Biochemist: The target is a Transcription regulator AsnC/Lrp ligand binding domain-containing protein, from unclassified Nitrososphaerota, and the binder is a nanobody.
Target sequence: MSKAFVLLNCDIGSHDTIIDELLTFKGVSYAHKTHGVYDIIVMLELSSQQELRIGIEKIRRMDALRSSLTLIVTKE
Starting binder sequence: QVQLVESGGGLVQAGGSLRLSCAASGRTSSIYAMGWFRQAQGKEREFVATIFLRSGFTYYTNSVKGRFTISRDDATNTVYLQMNSLKPEDTAIYYCAAGDTYYGKYPDEPSAYDYWGQGTQVTVSS

A model of the two together, with the target as the first chain:
Amino acid sequence: MSKAFVLLNCDIGSHDTIIDELLTFKGVSYAHKTHGVYDIIVMLELSSQQELRIGIEKIRRMDALRSSLTLIVTKE
Amino acid sequence: QVQLVESGGGLVQAGGSLRLSCAASGRTSSIYAMGWFRQAQGKEREFVATIFLRSGFTYYTNSVKGRFTISRDDATNTVYLQMNSLKPEDTAIYYCAAGDTYYGKYPDEPSAYDYWGQGTQVTVSS
């Protein structure tokens, strides 16, 4: 499995909608609200690096995102 | 702790419409998603649609997109499935489901839901 963490900042009032939509995406293992610099943390697990990149791109295209940071897991 | 009561099933001709209702009672404050599954004779239960109660976000299986609409009435803890342009392949027992422990599971998996109704038959004739 290929894994990544994605940290998101989003528009005021959109956190719940973004999280609920993320939970419908293939490969999303969890999505949580956070406090601090970022608003949401997402973990993706997919069968290949190609699928992982497609999943990350799908997240980045979501409405109401202000910014994102992707952390690809390099082991396994 | 949560009871789900379904209604609105029946017999309809192809191209017709039905609206299913699912009323939730009991300890409903912990429910974060309600949805519909269906099971045709001889087949496994399959996902139809889900609504997340906190956000109102809706999610559908591909075969019903554009034909079915899930909605809710917050005041009555009732979820509706408006089914338009019905086809014979939509014939099934339709089950309402509700989840209070949704984290970490996809909404199209039956295991994401903790409570189930008894089902209502929908039959679409050609």
The structures here are computed models, and each change in binding is likewise a prediction, not a measurement. Take the starting design as the current lead. How would Arg54Asp/Tyr59His/Tyr106Arg, two replacements in the binder's CDR2 and one in its CDR3, change the interaction with the target?

Structural biologist: It would weaken it, by prediction, so the starting design remains the current lead. There, binder Arg54 forms salt bridges with target Asp16 and Asp20, Tyr59 rests against target Thr24, and the Tyr106 side chain hydrogen-bonds to the backbone of target Gly27. The model gives no reliable placement for the three new side chains. Asp54 would set a negative charge near two target acids, a likely problem, but the variant can't divide the blame among its replacements.

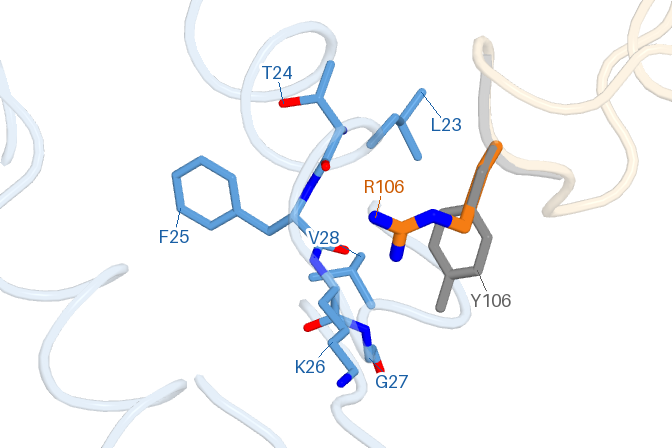
Close-up of Tyr106Arg, with the old side chain in gray, the new one in orange and target residues Leu23 to Val28 in blue. Each close-up shows one of several predicted models, with close polar atoms joined by dashes; the text follows the consensus of the predictions, so the two can differ.

Biochemist: What does Phe57Val, in CDR2, do to the strength of the complex?

Structural biologist: Nothing notable is predicted, and the current lead stays. Phe57 lies against target Asp20 and Glu21. Valine is smaller and not aromatic, yet it keeps both neighbors and also reaches target Thr17. Elsewhere, binder Tyr106 picks up a hydrogen bond to the backbone of Val28, while binder Phe52 loses its contact with Thr24. Those shifts may roughly cancel.

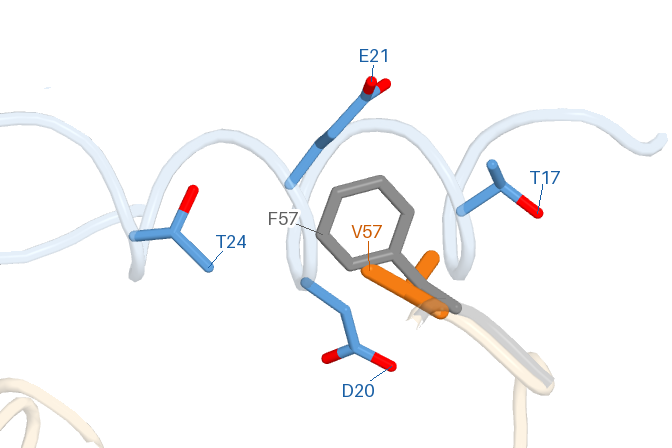
Close-up of Phe57Val beside target residues Thr17, Asp20, Glu21 and Thr24.

Biochemist: If we swap in the Tyr106Gln variant, in CDR3, does the binder hold onto the target any differently?

Structural biologist: Not really; the predicted hold is about the same, and the current lead doesn't change. The Tyr106 side chain hydrogen-bonds to the backbone of target Gly27. Gln106 does so to the backbone of Phe25 instead and touches Val28, while Phe52 again loses Thr24. Both side chains are polar enough to hydrogen-bond, which may be why one can stand in for the other.

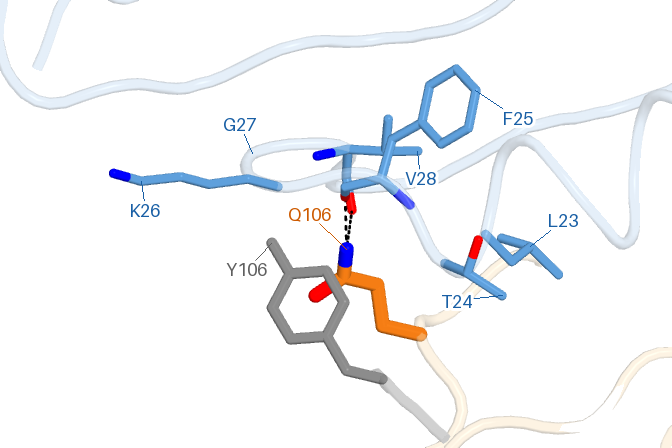
Close-up of Tyr106Gln beside target residues Leu23 to Val28.

Biochemist: How would Tyr103Asn, also in CDR3, change the interaction with the target?

Structural biologist: It would strengthen it, the predictions say, so the Tyr103Asn variant becomes the current lead. The contacts don't explain why. Tyr103 lies against target Tyr30, and Asn103, smaller and without a ring, has no lasting contact with the target at all.

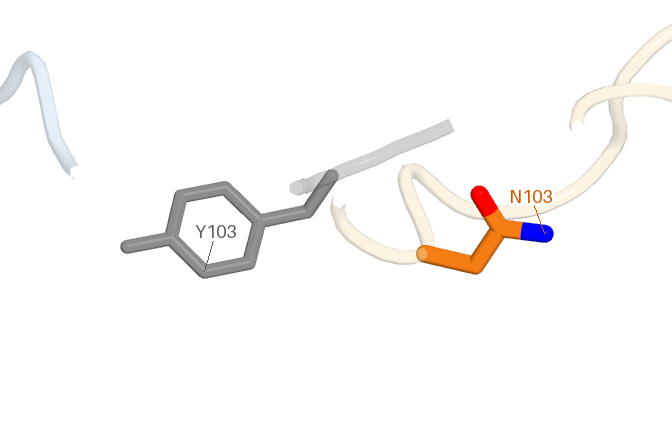
Close-up of Tyr103Asn, where no target residue is close enough to be drawn.

Biochemist: With Asn103 in place, what does Tyr106Gln do to the strength of the complex?

Structural biologist: It strengthens it, by prediction, and the variant carrying both Asn103 and Gln106 is the new current lead. Tyr106 touched target Lys26 and hydrogen-bonded to the backbone of Gly27. Gln106 keeps Lys26, adds Phe25, and hydrogen-bonds to the backbone of Thr24. Nearby, the binder's Tyr102 side chain gains a hydrogen bond to the backbone of Val28. These additions may account for the gain. The same replacement made little difference beside Tyr103, so its value seems to depend on the rest of the loop.

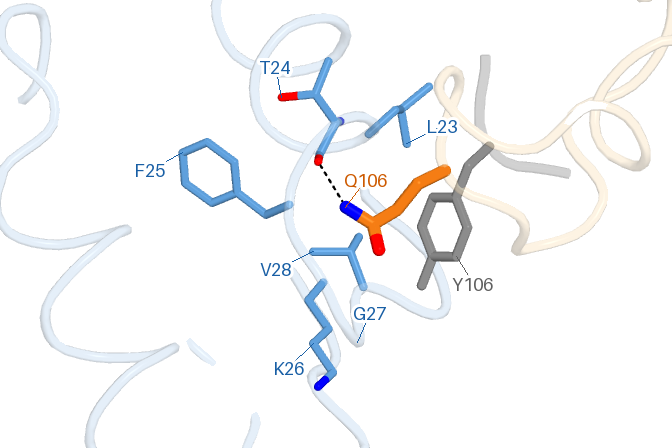
Close-up of Tyr106Gln in the Asn103 background, beside target residues Leu23 to Val28.

Biochemist: If we swap in the Phe57Val variant on this lead, does the binder hold onto the target any differently?

Structural biologist: Yes, it is predicted to lose some hold, so the current lead stays. Val57 itself still touches Asp20 and Glu21 and adds Thr17, just as it did in the starting design. The changes are elsewhere: binder Tyr32 gains a hydrogen bond to Asp20, Tyr102 loses its bond to the backbone of Val28, and Gln106 moves its own from Thr24 to Phe25. With gains and losses mixed, the contacts give no clear reason.

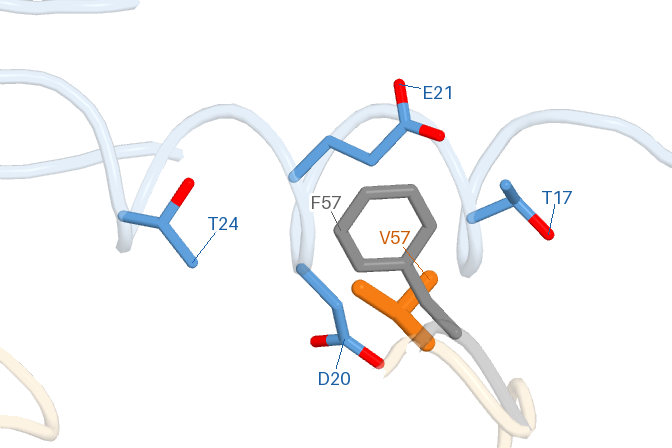
Close-up of Phe57Val in the Asn103/Gln106 background, beside target residues Thr17, Asp20, Glu21 and Thr24.

Biochemist: How would Gly104His, in CDR3, change the interaction with the target?

Structural biologist: It would weaken it by a large margin, according to the predictions, and the current lead stays. Gly104 has only marginal contact with target Val28, whereas His104 lies against Tyr30. Against that gain, Tyr102 loses its hydrogen bond to the backbone of Val28, and Gln106 trades its bond at Thr24 for one at Phe25. Histidine is far bulkier than glycine, so in this loop it may disturb its neighbors more than its own contact repays.

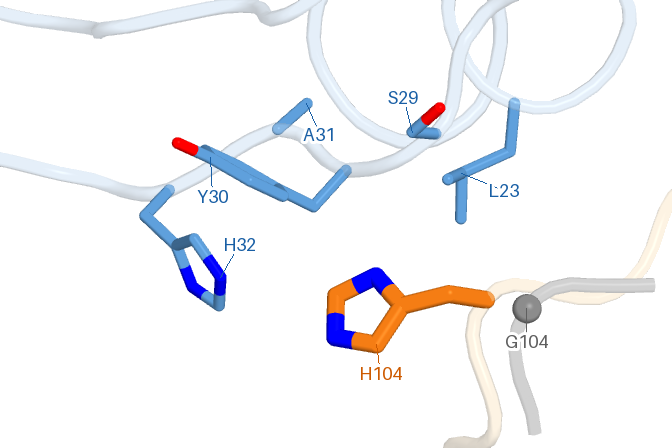
Close-up of Gly104His beside target residues Leu23, Ser29, Tyr30, Ala31 and His32.

Biochemist: What does Tyr102Ile, next along in CDR3, do to the strength of the complex?

Structural biologist: It weakens it, by prediction, and the current lead is unchanged. Tyr102 both touches target Leu23 and hydrogen-bonds to the backbone of Val28. Ile102 keeps the greasy contact with Leu23, but its hydrocarbon side chain cannot hydrogen-bond, which probably contributes to the loss. Phe52 also gives up Leu23, and Gln106 gives up its packing against Phe25 and Lys26.

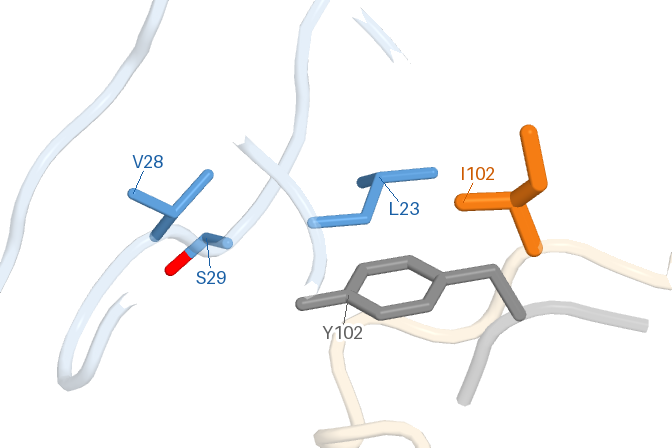
Close-up of Tyr102Ile beside target residues Leu23, Val28 and Ser29.

Biochemist: If we swap in the Phe52Ile variant, in CDR2, does the binder hold onto the target any differently?

Structural biologist: Yes, it loses much of its hold in the predictions, so the current lead stays. Phe52 covers target Asp20, Leu23 and Thr24. Isoleucine is also nonpolar, but it is smaller and has no aromatic ring, so it probably covers that patch less well. The model doesn't place it reliably enough to show what it touches.

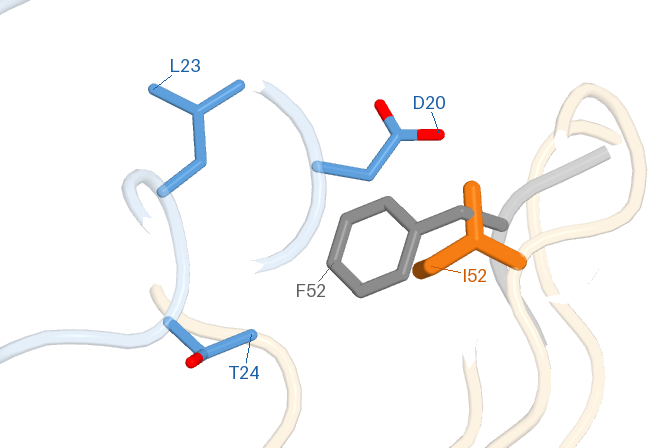
Close-up of Phe52Ile beside target residues Asp20, Leu23 and Thr24.

Biochemist: How would Tyr102Pro change the interaction with the target?

Structural biologist: It would weaken it, by prediction, and the current lead stays. Pro102 keeps neither the contact with Leu23 nor the hydrogen bond to the backbone of Val28, and binder Arg54's added contact with Asp20 doesn't make up for that. Proline is small and its side chain cannot hydrogen-bond, so both of tyrosine's roles go.

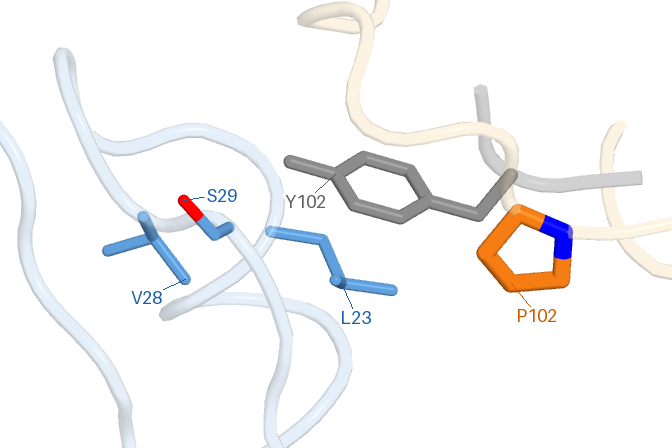
Close-up of Tyr102Pro beside target residues Leu23, Val28 and Ser29.

Biochemist: What does Pro107Val, near the end of CDR3, do to the strength of the complex?

Structural biologist: Nothing notable, the predictions suggest, so the current lead stays. Pro107 lies against target Thr24, and so does Val107. Both are compact and nonpolar, which probably makes them interchangeable here. Tyr32 also gains a contact with Leu23, without visible benefit.

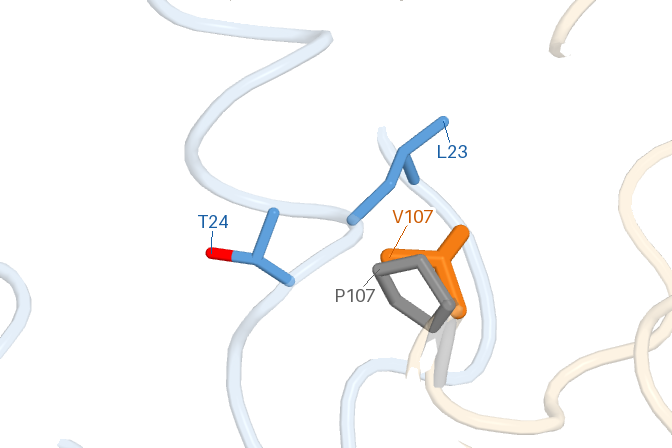
Close-up of Pro107Val beside target residues Leu23 and Thr24.

Biochemist: If we swap in the Ser55Pro/Tyr59Phe/Pro107Leu variant, does the binder hold onto the target any differently?

Structural biologist: Yes, it is predicted to lose its hold badly, and the current lead stays. Ser55 touches Asp16, Thr17 and Asp20 and hydrogen-bonds to Asp20, while Tyr59 and Pro107 both touch Thr24. None of the replacements has a dependable modelled position. Proline lacks serine's hydroxyl, a plausible part of the damage, but the three changes came together and can't be separated.

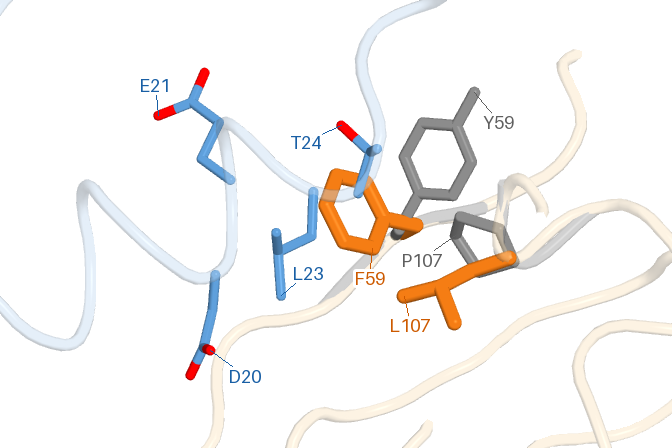
Close-up of Tyr59Phe and Pro107Leu beside target residues Asp20, Glu21, Leu23 and Thr24.

Biochemist: How would Thr101Asp/Asn103Asp/Gly104His, all in CDR3, change the interaction with the target?

Structural biologist: It would strengthen it by a large margin, by prediction, and this variant becomes the current lead. Asp103 touches target Tyr30 and hydrogen-bonds to His32, where Asn103 had no steady contact. His104 lies against Tyr30, and its backbone hydrogen-bonds with that of Ser29. Tyr32 now touches Asp20 and Leu23 and hydrogen-bonds to Asp20. Tyr102 loses its listed contacts, and Gln106 its bond at Thr24. Asp101 touches nothing steadily, as Thr101 did before it. An acid facing a histidine is a favorable pairing and may help, but the credit belongs to the set: Gly104His alone was predicted to be harmful.

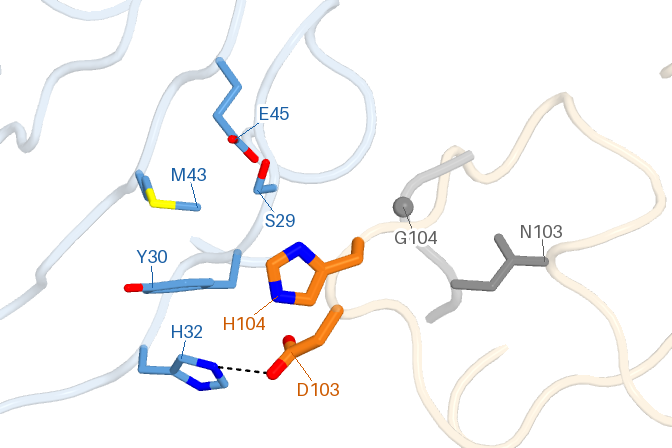
Close-up of Asn103Asp and Gly104His beside target residues Ser29, Tyr30, His32, Met43 and Glu45.

Biochemist: What does Tyr32Met/Ser55Thr/Tyr59Asn, one replacement in CDR1 and two in CDR2, do to the strength of the complex?

Structural biologist: It weakens it severely, by prediction, so the current lead stays. Tyr32 and Ser55 each hydrogen-bond to Asp20, and Tyr59 touches Thr24. The new side chains can't be placed with confidence. Methionine lacks tyrosine's hydroxyl, and threonine keeps serine's but adds bulk. Either could matter, though nothing here isolates one change.

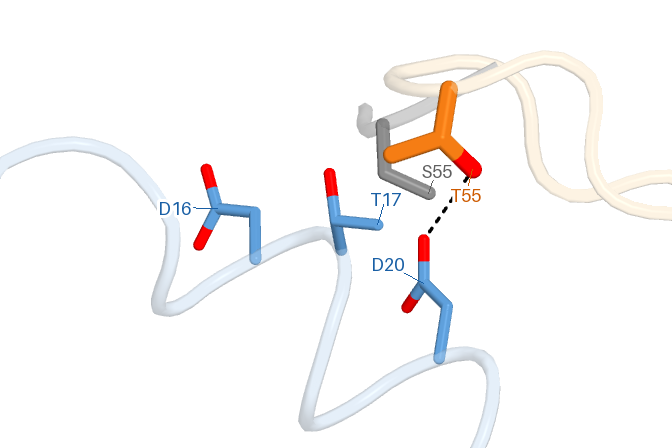
Close-up of Ser55Thr beside target residues Asp16, Thr17 and Asp20.

Biochemist: If we swap in the Asp103Glu variant, does the binder hold onto the target any differently?

Structural biologist: Yes, it loses a great deal of hold in the predictions, and the current lead stays. Glu103 still touches Tyr30 but loses the hydrogen bond to His32. Glutamate has the same charge with a longer side chain, so length appears to matter as well as charge. New contacts from Tyr102 to Leu23 and from Gln106 to the backbone of Phe25 don't compensate.

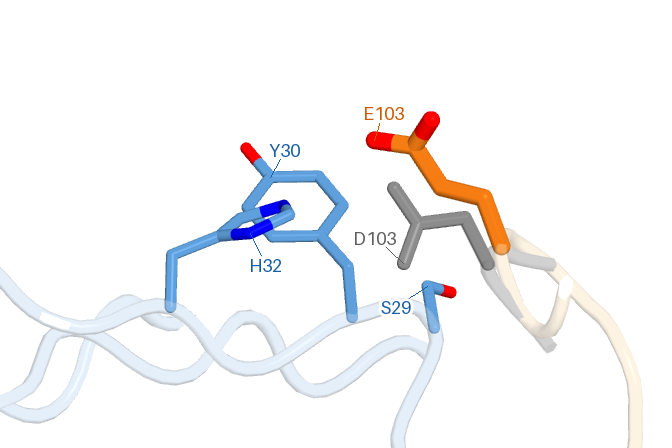
Close-up of Asp103Glu beside target residues Ser29, Tyr30 and His32.

Biochemist: How would Ser55Ala change the interaction with the target?

Structural biologist: It would weaken it greatly, by prediction, and the current lead stays. This single replacement removes little more than the hydroxyl, and with it the means to hydrogen-bond to Asp20. That is the likely reason, although Ala55 has no trustworthy modelled position.

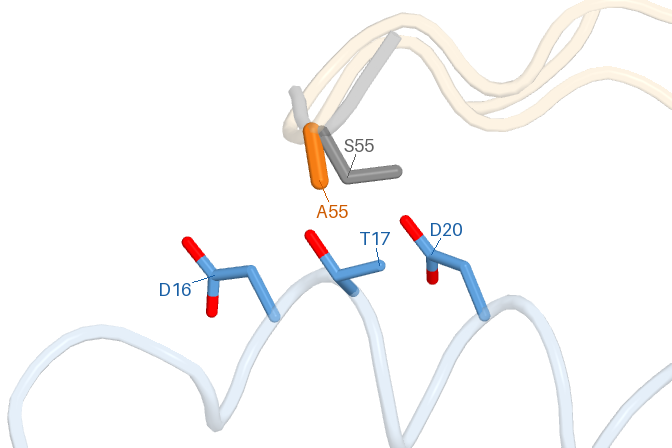
Close-up of Ser55Ala beside target residues Asp16, Thr17 and Asp20.

Biochemist: What does Tyr59Leu/Asp103Asn/Pro107Glu do to the strength of the complex?

Structural biologist: It weakens it greatly, by prediction, leaving the current lead in place. Tyr59 touches Thr24, Pro107 touches Leu23 and Thr24, and Asp103 pairs with His32. Asn103 gives up the negative charge, and Glu107 puts a charge where a nonpolar residue sat. Both are plausible costs, but the model doesn't place the new side chains reliably, and the shares can't be separated.

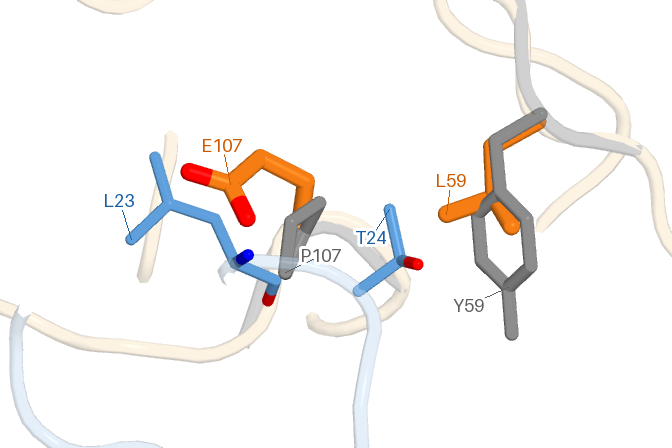
Close-up of Tyr59Leu and Pro107Glu beside target residues Leu23 and Thr24.

Biochemist: Which design finishes as the best, and what does this target want from a binder?

Structural biologist: The best is the Thr101Asp/Asn103Asp/Gly104His variant, which also carries Gln106. It is predicted to bind far better than the starting design.
Final binder sequence: QVQLVESGGGLVQAGGSLRLSCAASGRTSSIYAMGWFRQAQGKEREFVATIFLRSGFTYYTNSVKGRFTISRDDATNTVYLQMNSLKPEDTAIYYCAAGDDYDHKQPDEPSAYDYWGQGTQVTVSS

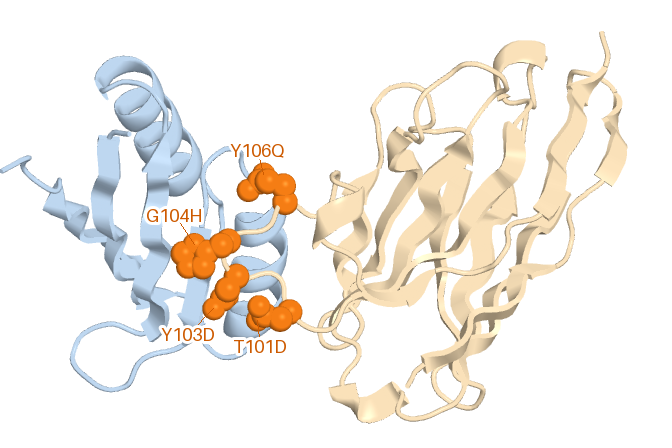
The whole final complex, with the target in pale blue, the binder in pale orange and the side chains that differ from the start as orange spheres.

Structural biologist: The predictions favor a CDR2 that covers the target's helix from Asp16 to Thr24. Position 52 wants a large aromatic, and isoleucine is a poor substitute. Position 55 wants serine: losing the hydroxyl is costly, and the bulkier threonine appeared only in a failed set. Arg54 suits Asp16 and Asp20, though it sits near the target's Lys33 and was tested only in company. Phe57 is the safer choice, since valine was neutral in one background and worse in another. Keep Tyr32 and Tyr59 too, with less certainty, because their replacements always came in groups.

In CDR3, position 103 favors aspartate, which reaches His32 beside Tyr30; glutamate does not serve as well. His104 is favored only alongside the aspartates at 101 and 103, and their separate shares are unknown. Tyr102 was preferred over isoleucine and proline before those changes, and hasn't been retested since. Gln106 can hydrogen-bond to the target's backbone, but its benefit depends on the surrounding loop. Position 107 accepts compact, nonpolar proline or valine; leucine and glutamate appeared only in failed groups. Above all, avoid negative charge near Asp16 and Asp20, and don't assume a replacement will behave the same once its neighbors have changed.